A nanobody against the delta subunit of ATP synthase

The surface covered by this nanobody lies toward the C-terminal end of ATP synthase subunit delta from Lachnospiraceae. It is largely helical, with aromatic and aliphatic side chains set among charged, mostly basic ones. All structures and binding outcomes here are computational estimates, and none has been measured.

Target sequence: MTQTVINYAKVLYELQIPDEIVMEAETYFQNVPELGDALANPVIPLNEKYAVIEDLFTDQMKNFLKTVCKNGRMRQIREIFDVYQTYSKSQRNILQATLVYVTEPTEEQKEKFKVFLKERYGCRGVELKLLEDRELIGGFVLRAGEREFDWSIRGRIKQLEQKLIRR

Starting nanobody: QVQLQESGGGLVQAGGSLRLSCAASGSTSLIIDVTWYRQAPGKQREWVATMDFLDFTYYASSVEGRFTLSRDNAKNTVYLQMNSLKPEDTAVYYCNLETVRSEYWGQGTQVTVSS

Predicted starting complex, target first:
Amino acid sequence: MTQTVINYAKVLYELQIPDEIVMEAETYFQNVPELGDALANPVIPLNEKYAVIEDLFTDQMKNFLKTVCKNGRMRQIREIFDVYQTYSKSQRNILQATLVYVTEPTEEQKEKFKVFLKERYGCRGVELKLLEDRELIGGFVLRAGEREFDWSIRGRIKQLEQKLIRR
Amino acid sequence: QVQLQESGGGLVQAGGSLRLSCAASGSTSLIIDVTWYRQAPGKQREWVATMDFLDFTYYASSVEGRFTLSRDNAKNTVYLQMNSLKPEDTAVYYCNLETVRSEYWGQGTQVTVSS
Repeated sequence: MTQTVINYAKVLYELQIPDEIVMEAETYFQNVPELGDALANPVIPLNEKYAVIEDLFTDQMKNFLKTVCKNGRMRQIREIFDVYQTYSKSQRNILQATLVYVTEPTEEQKEKFKVFLKERYGCRGVELKLLEDRELIGGFVLRAGEREFDWSIRGRIKQLEQKLIRR
Repeated sequence: QVQLQESGGGLVQAGGSLRLSCAASGSTSLIIDVTWYRQAPGKQREWVATMDFLDFTYYASSVEGRFTLSRDNAKNTVYLQMNSLKPEDTAVYYCNLETVRSEYWGQGTQVTVSS
């Protein structure tokens, strides 16, 4: 990840473009690889690249894309969008988490896990993804950030018994 | 800031019952676990039972089927109902309260099971 890519992603975020519009533009580049290749090609005149951008993208996106194009960074456009998505979620202070289960959690249980994560990480919100794992004997495993919290029945008993030894 | 008040210990005959209470006040952090431990003279402290914030309960094999955890949310109190008590259950019982940020211990309550 280069600093240039990071800087462009931050600028894109600061433009305050609705996220769905940014995602739509990202999807165009993903689905039509030839678009990125053409806009990155130095043989093609800049005014022709600008015309393509004006035909395909909304007013909110086209000035950003023209700037990337003018500065010769179109080969990195997909990476710029990837960093934008990560940066935008971080700036909204919303934690991404996965709750692994064997018995589907109730709404009350899901809310309790979100409260736990909000207090642990100091975030404003939690996006909780559910993942079934039939190898889990019972209980839950919660994954957030680079951390894993083991609320499986076997893991909990082990933790509780070992607390006296390791504390 | 957080205060734990344990009660319910005492002397009881084998086969009898006691109910221990652990009341918490002053906590502003999410309570993760309320745990009972016990320690007999000359022995290591051992885990007895835990109630977590999801209302799951966990019991040591030595007490499973005889001891039951319950909670009274109005009083912010966790109870340990101890039935079919044996002399081997004689110990000081400690309440432990673990929050997201900190851990708190009670002073302990003596349980003595005679004959």

Numbering is sequential along each chain, rather than by an antibody scheme. Residues mentioned from 109 upward are the target's, and lower numbers are the binder's. Each mutant is made from, and compared with, the best design so far, called the template.

The first mutant changes aspartate 33 to glutamate in CDR1 and tyrosine 58 to glutamate in CDR2. Asp33 pairs with the target's Arg156, while Tyr58 rests against Arg156, Ile157 and Leu160. Following these substitutions, the predicted complex is more stable, and the mutant becomes the template. The nanobody shifts: Glu33 pairs with Lys163, Glu58 touches only Leu160, and Thr35 and Thr50 settle against Lys163. Trp47 takes over contact with Leu164 from Tyr37 and Arg45. Added negative charge plausibly suits this basic surface, though neither substitution can be credited alone.

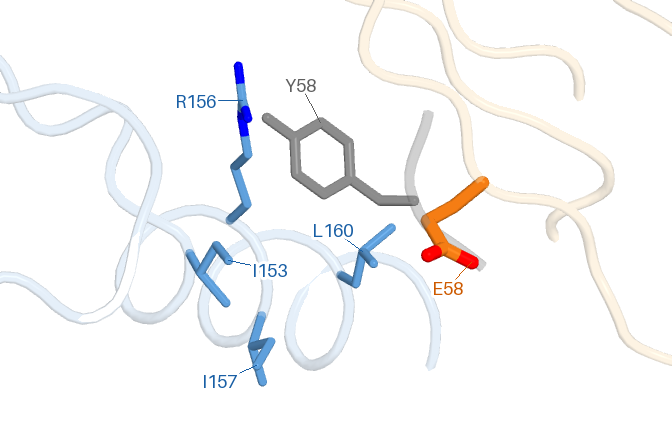
Tyrosine 58 to glutamate, with the old side chain gray, the new one orange, and the target's Ile153, Arg156, Ile157 and Leu160 blue. Only one of the repeated predictions is pictured each time, with dashes for its possible hydrogen bonds; some don't hold up in repeat predictions, and the text doesn't count them.

The next mutant takes phenylalanine 53 to valine in CDR2, with asparagine 96 to glutamine and glutamate 103 to alanine in CDR3. Phe53 lies against Lys112, Phe113 and Trp151, Asn96 grazes Arg166, and Glu103 forms a salt bridge with that arginine. Applied to the template, the set strongly disfavors predicted binding. No reliable pose emerges, perhaps because an aromatic contact and an ion pair are removed together.

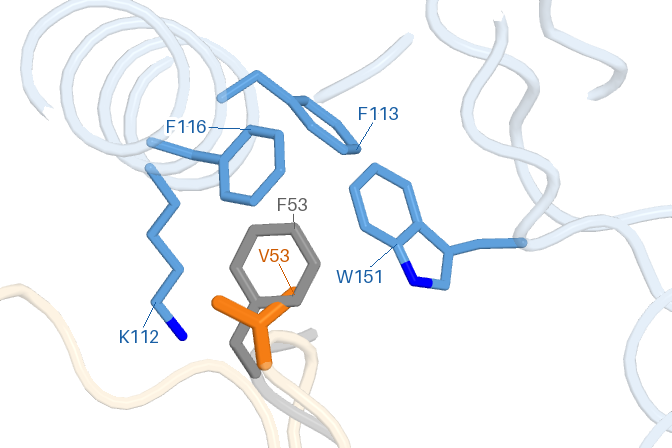
Phenylalanine 53 to valine, beside the target's Lys112, Phe113, Phe116 and Trp151.

Within CDR2, another mutant changes leucine 54 to aspartate, phenylalanine 56 to glutamate and glutamate 58 to phenylalanine. Leu54 contacts Lys112, Phe113 and Trp151, Phe56 leans on Arg156, and Glu58 meets Leu160. Given these substitutions, the model expects greatly diminished binding. The nanobody's position becomes uncertain. A carboxylate at 54 would probably be costly to bury against aromatic rings, even with a lysine nearby.

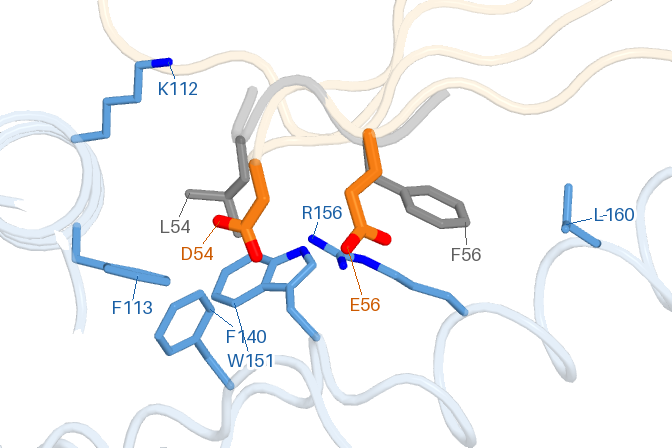
Leucine 54 to aspartate and phenylalanine 56 to glutamate, overlaid on the template's pose near the target's Phe113, Trp151 and Arg156.

Glutamate 33 to histidine is paired with valine 100 to glutamate. Glu33 is the partner of Lys163, and Val100 in CDR3 nestles against Phe116, Glu119 and Arg120. Following the exchange, the modelled complex is far less stable. It has no dependable geometry. Histidine is unlikely to preserve the salt bridge, and the new glutamate may be repelled by Glu119.

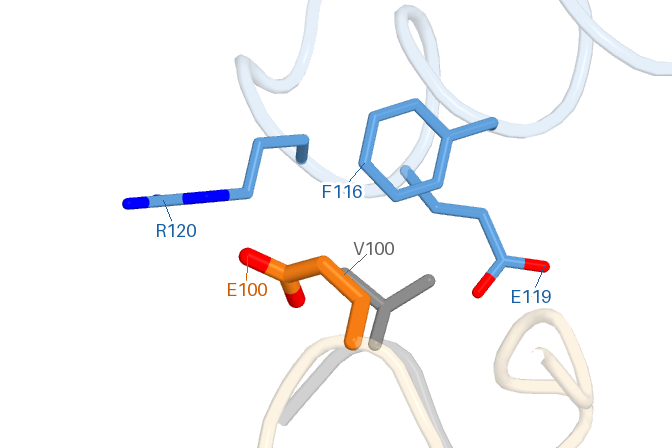
Valine 100 to glutamate, overlaid on the template's pose beside the target's Phe116, Glu119 and Arg120.

Leucine 30 to arginine comes with aspartate 52 to glycine. Leu30 in CDR1 covers Val115 and Phe116 and hydrogen-bonds through its backbone to Glu119, while Asp52 in CDR2 pairs with Arg156. Applied to the template, these substitutions heavily disfavor computed binding. The model cannot place the mutant with confidence. Likely costs are a charge on a nonpolar patch and the loss of an ion pair.

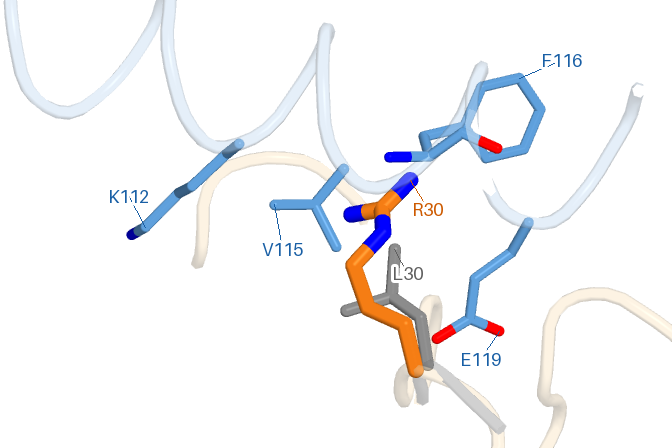
Leucine 30 to arginine, overlaid on the template's pose near the target's Lys112, Val115, Phe116 and Glu119.

Serine 29 to proline and valine 100 to leucine both involve neighbors of Glu119. Ser29 in CDR1 hydrogen-bonds to it, and Val100 touches it along with Phe116 and Arg120. Given this pair, expected binding is much diminished. The pose is left unresolved. Proline may distort the loop, or leucine may be too long for the space valine occupies.

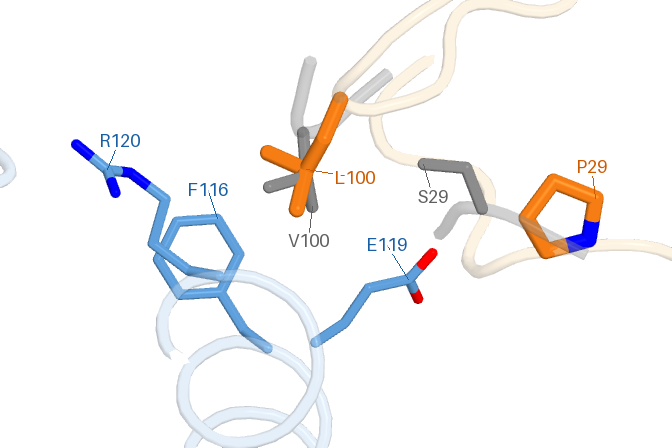
Valine 100 to leucine and serine 29 to proline, with the target's Phe116, Glu119 and Arg120.

A further mutant combines serine 29 to arginine, threonine 35 to glutamine and phenylalanine 53 to leucine. The original residues contact, respectively, Glu119, Lys163, and the cluster of Lys112, Phe113 and Trp151. Following these changes, the predicted complex is much less stable. Arg29 only brushes Glu119, Gln35 still meets Lys163, and Leu54 gains Gln109. Leu53 keeps its backbone hydrogen bond to Lys112 and its contact with Trp151 but misses Phe113, suggesting that leucine fills this site less well than a ring.

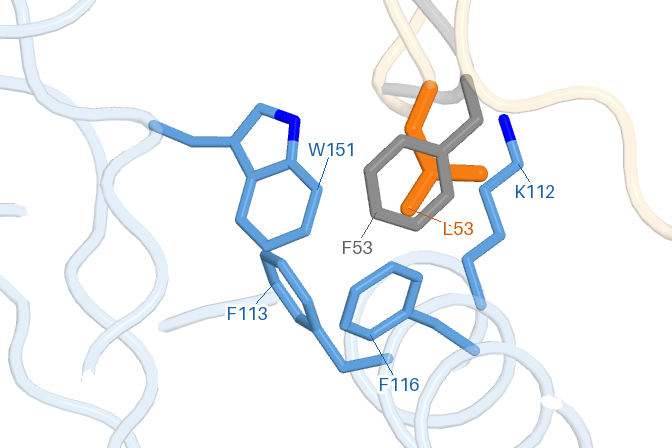
Phenylalanine 53 to leucine, among the target's Lys112, Phe113, Phe116 and Trp151.

Phenylalanine 53 to leucine appears again, now with threonine 35 to asparagine, so the contacts concerned are the same aromatic cluster and Lys163. Applied to the template, the pair disfavors predicted binding. Leu53 again misses Phe113, Leu54 loses Trp151, and Asn35 scarcely reaches Lys163. The repetition suggests a role for the ring at 53, although both mutants also replace Thr35.

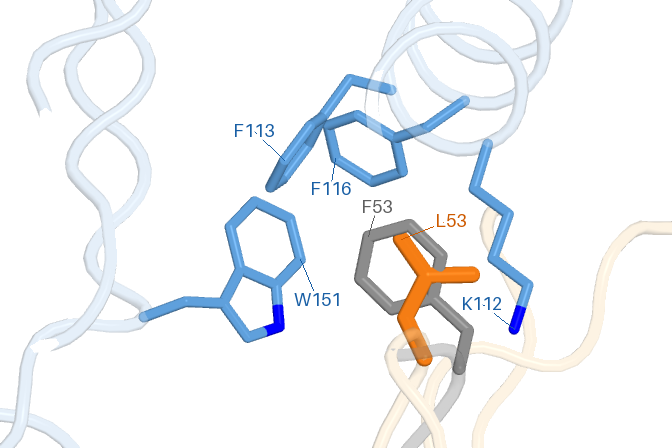
Phenylalanine 53 to leucine, shown with the target's Lys112, Phe113, Phe116 and Trp151.

In CDR3, valine 100 to leucine is joined by arginine 101 to leucine. Val100 sits against Phe116, Glu119 and Arg120, and Arg101 hydrogen-bonds to the backbone of Glu119. Given the two leucines, the model expects sharply diminished binding. No trustworthy arrangement is found. Leucine's side chain cannot supply the hydrogen bond, and a second setback with Leu100 hints that the site prefers a compact residue.

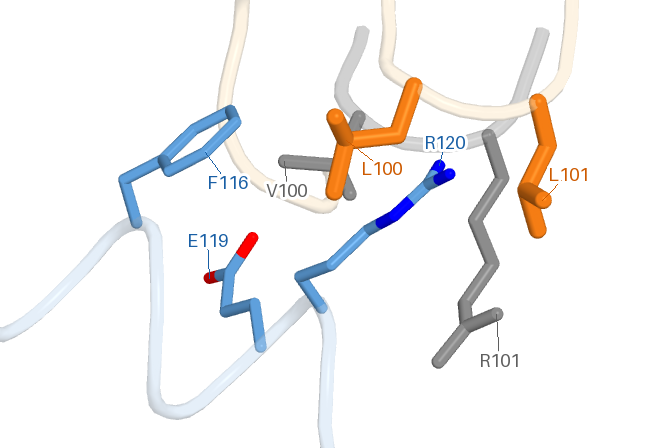
Valine 100 to leucine and arginine 101 to leucine, near the target's Phe116, Glu119 and Arg120.

Isoleucine 32 to aspartate accompanies aspartate 55 to tyrosine. Ile32 in CDR1 rests on Phe116, and Asp55 in CDR2 forms a salt bridge with Lys112. Following both substitutions, the computed complex is far less stable. Its structure is uncertain. Each change seems to mismatch its partner, placing a charge against a phenyl ring and a neutral ring against a lysine.

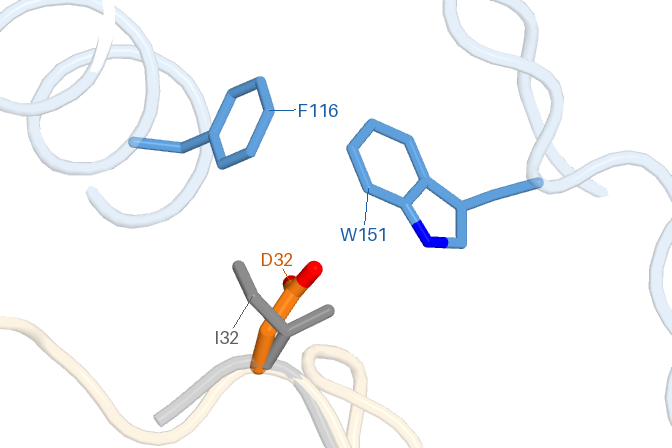
Isoleucine 32 to aspartate, overlaid on the template's pose by the target's Phe116 and Trp151.

Phenylalanine 53 to tryptophan and phenylalanine 56 to leucine alter the rings that meet the cluster around Phe113 and the side chain of Arg156, respectively. Applied to the template, they strongly disfavor modelled binding. The mutant has no convincing pose. An indole may crowd the site at 53, while leucine offers the arginine no aromatic face.

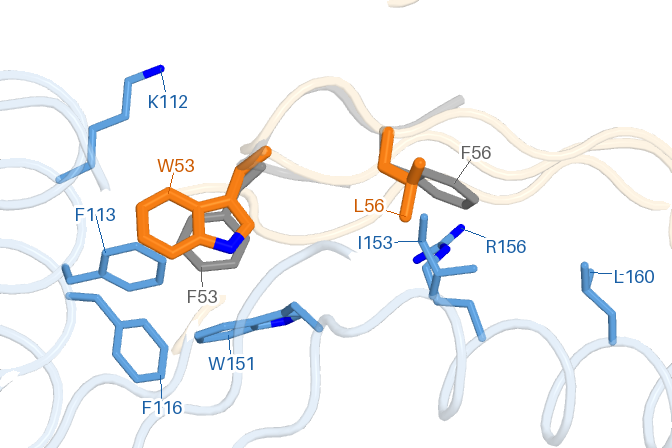
Phenylalanine 53 to tryptophan and phenylalanine 56 to leucine, with the target's Lys112, Phe113, Trp151 and Arg156.

Phenylalanine 56 to tryptophan is combined with asparagine 96 to leucine. Phe56 leans on Arg156, whereas Asn96 hardly reaches Arg166. Given these substitutions, the model expects improved binding, and this mutant becomes the template. Trp56 lies against Arg156, and Leu96 makes no persistent contact with the target. The broader, electron-rich ring may favor a cation–π interaction, but an indirect contribution from Leu96 cannot be excluded.

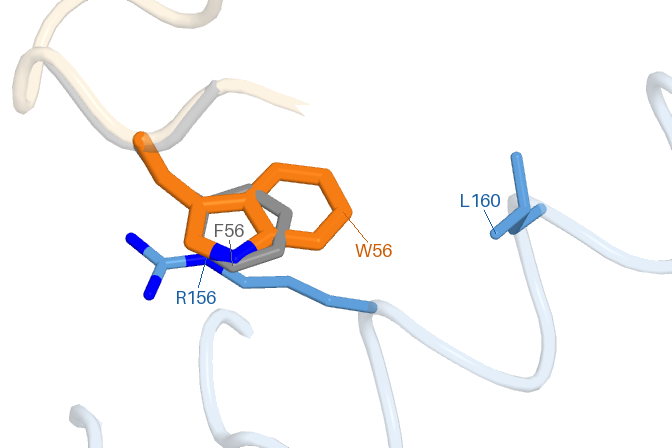
Phenylalanine 56 to tryptophan, beside the target's Arg156 and Leu160.

Three side chains grow in the next mutant: leucine 30 to phenylalanine, threonine 50 to leucine and leucine 54 to tyrosine. Leu30 covers Val115 and Phe116, Thr50 in CDR2 touches Lys163, and Leu54 meets Lys112, Phe113 and Trp151. Following the enlargement, the predicted complex is much less stable. No pose can be trusted. Crowding is plausible, though this mutant alone cannot locate it.

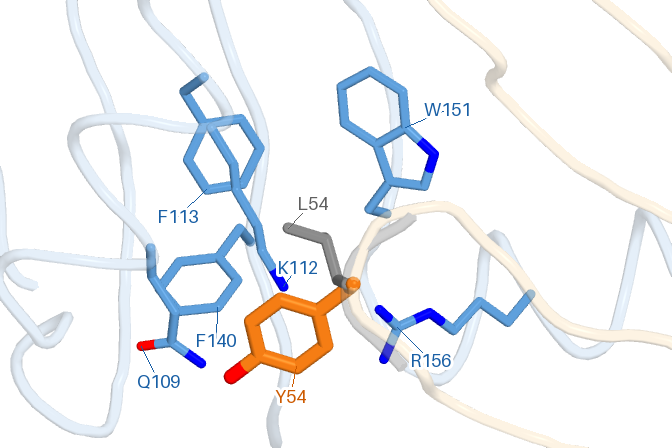
Leucine 54 to tyrosine, overlaid on the template's pose near the target's Lys112, Phe113, Phe140 and Trp151.

Threonine 50 to proline and aspartate 55 to glutamine replace the contacts of two target lysines, Lys163 and Lys112. Applied to the template, the pair greatly disfavors computed binding. The nanobody finds no definite placement. Proline may disturb the strand leading into CDR2, and neutral glutamine cannot maintain a salt bridge.

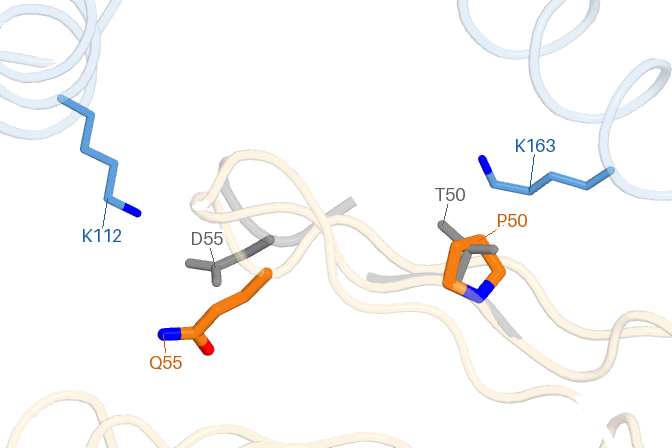
Threonine 50 to proline and aspartate 55 to glutamine, overlaid on the template's pose with the target's Lys112 and Lys163.

Another mutant brings together serine 29 to arginine, leucine 30 to phenylalanine and threonine 50 to serine. Ser29 and the backbone of Leu30 hydrogen-bond to Glu119, the leucine side chain covers Val115 and Phe116, and Thr50 touches Lys163. Given these substitutions, expected binding is improved, and all three enter the template. Arg29 makes little contact, but Phe30 spreads across Lys112, Val115, Phe116 and Glu119, without the backbone hydrogen bond. Ser50 hydrogen-bonds to Lys163, and framework Gln44 to Arg167, while Phe53 loses Phe116 and Leu54 loses Lys112. The wider ring and new hydrogen bonds probably outweigh the losses. Since Arg29 and Phe30 are accommodated here, the earlier setbacks involving them likely reflect their companion substitutions.

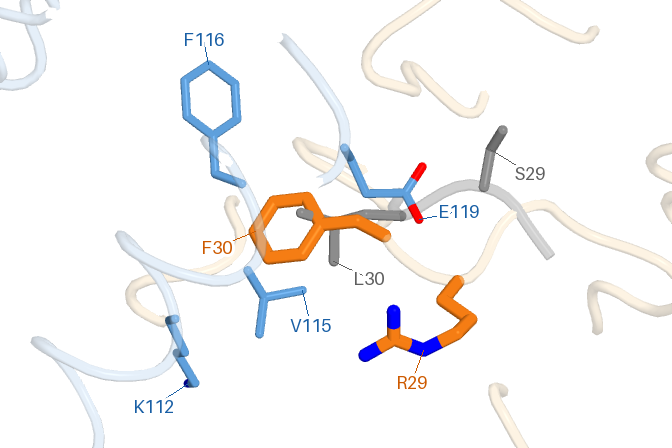
Leucine 30 to phenylalanine and serine 29 to arginine, beside the target's Lys112, Val115, Phe116 and Glu119.

Phenylalanine 30 to serine is tested with glutamate 33 to aspartate and tryptophan 56 to arginine. Phe30 covers the patch around Val115 and Phe116, Glu33 pairs with Lys163, and Trp56 lies on Arg156. Following these substitutions, the modelled complex is far less stable. The pose is unreliable. Serine would leave the patch uncovered, aspartate may fall short of the lysine, and Arg56 would face a like charge.

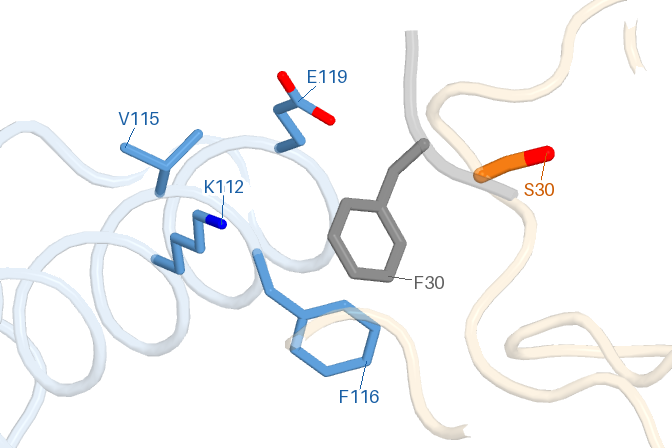
Phenylalanine 30 to serine, with the target's Lys112, Val115, Phe116 and Glu119.

Phenylalanine 30 to glutamate and tryptophan 56 to glutamate replace those same rings, which face the Phe116 patch and Arg156. Applied to the template, they strongly disfavor predicted binding. Again the model settles on no clear pose. Glu30 would confront nonpolar surface and Glu119, and any attraction between Glu56 and Arg156 appears insufficient to compensate.

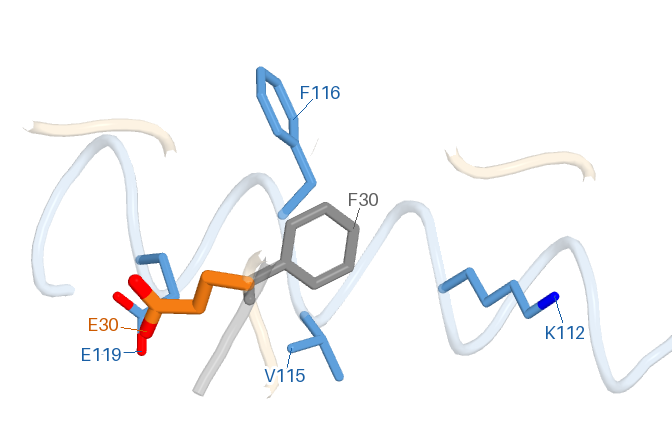
Phenylalanine 30 to glutamate, overlaid on the template's pose near the target's Lys112, Val115, Phe116 and Glu119.

The best design overall therefore carries Arg29, Phe30, Glu33, Ser50, Trp56, Glu58 and Leu96. It is predicted to bind far better than the starting nanobody, through a confidently modelled interface.

Final nanobody: QVQLQESGGGLVQAGGSLRLSCAASGSTRFIIEVTWYRQAPGKQREWVASMDFLDWTEYASSVEGRFTLSRDNAKNTVYLQMNSLKPEDTAVYYCLLETVRSEYWGQGTQVTVSS

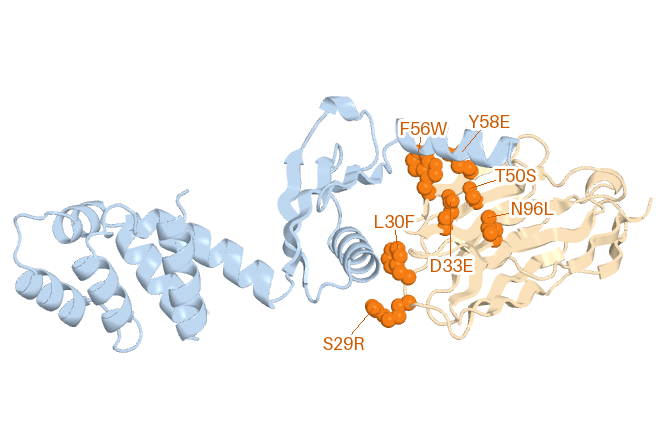
The whole final complex, with the target pale blue, the binder pale orange, and side chains that differ from the start as orange spheres.

The predictions favor a binder that covers the target's nonpolar surface with closely fitted side chains. Phe30, Ile32 and compact Val100 gather around Phe116, while Phe53 and Leu54 meet Phe113 and Trp151. An aromatic ring at 56, tryptophan in the best design, faces Arg156, and framework Trp47 lies along Leu160, Lys163 and Leu164. The basic residues call for acidic or hydrogen-bonding partners: Asp55 for Lys112, Asp52 for Arg156, Glu33 and small Ser50 for Lys163, Glu103 for Arg166, and Gln44 and Arg45 for Arg167. Residues 29, 58 and 96 contribute little direct contact.

Because every mutant carries several substitutions, the rules for single positions remain inferences. The predictions argue against charge at 30, 32, 54, 56 or 100, resizing Phe53, lengthening Val100, putting proline at 29 or 50, and removing the paired carboxylates. They favor negative charge where it meets a lysine or arginine without displacing a hydrophobic or aromatic anchor.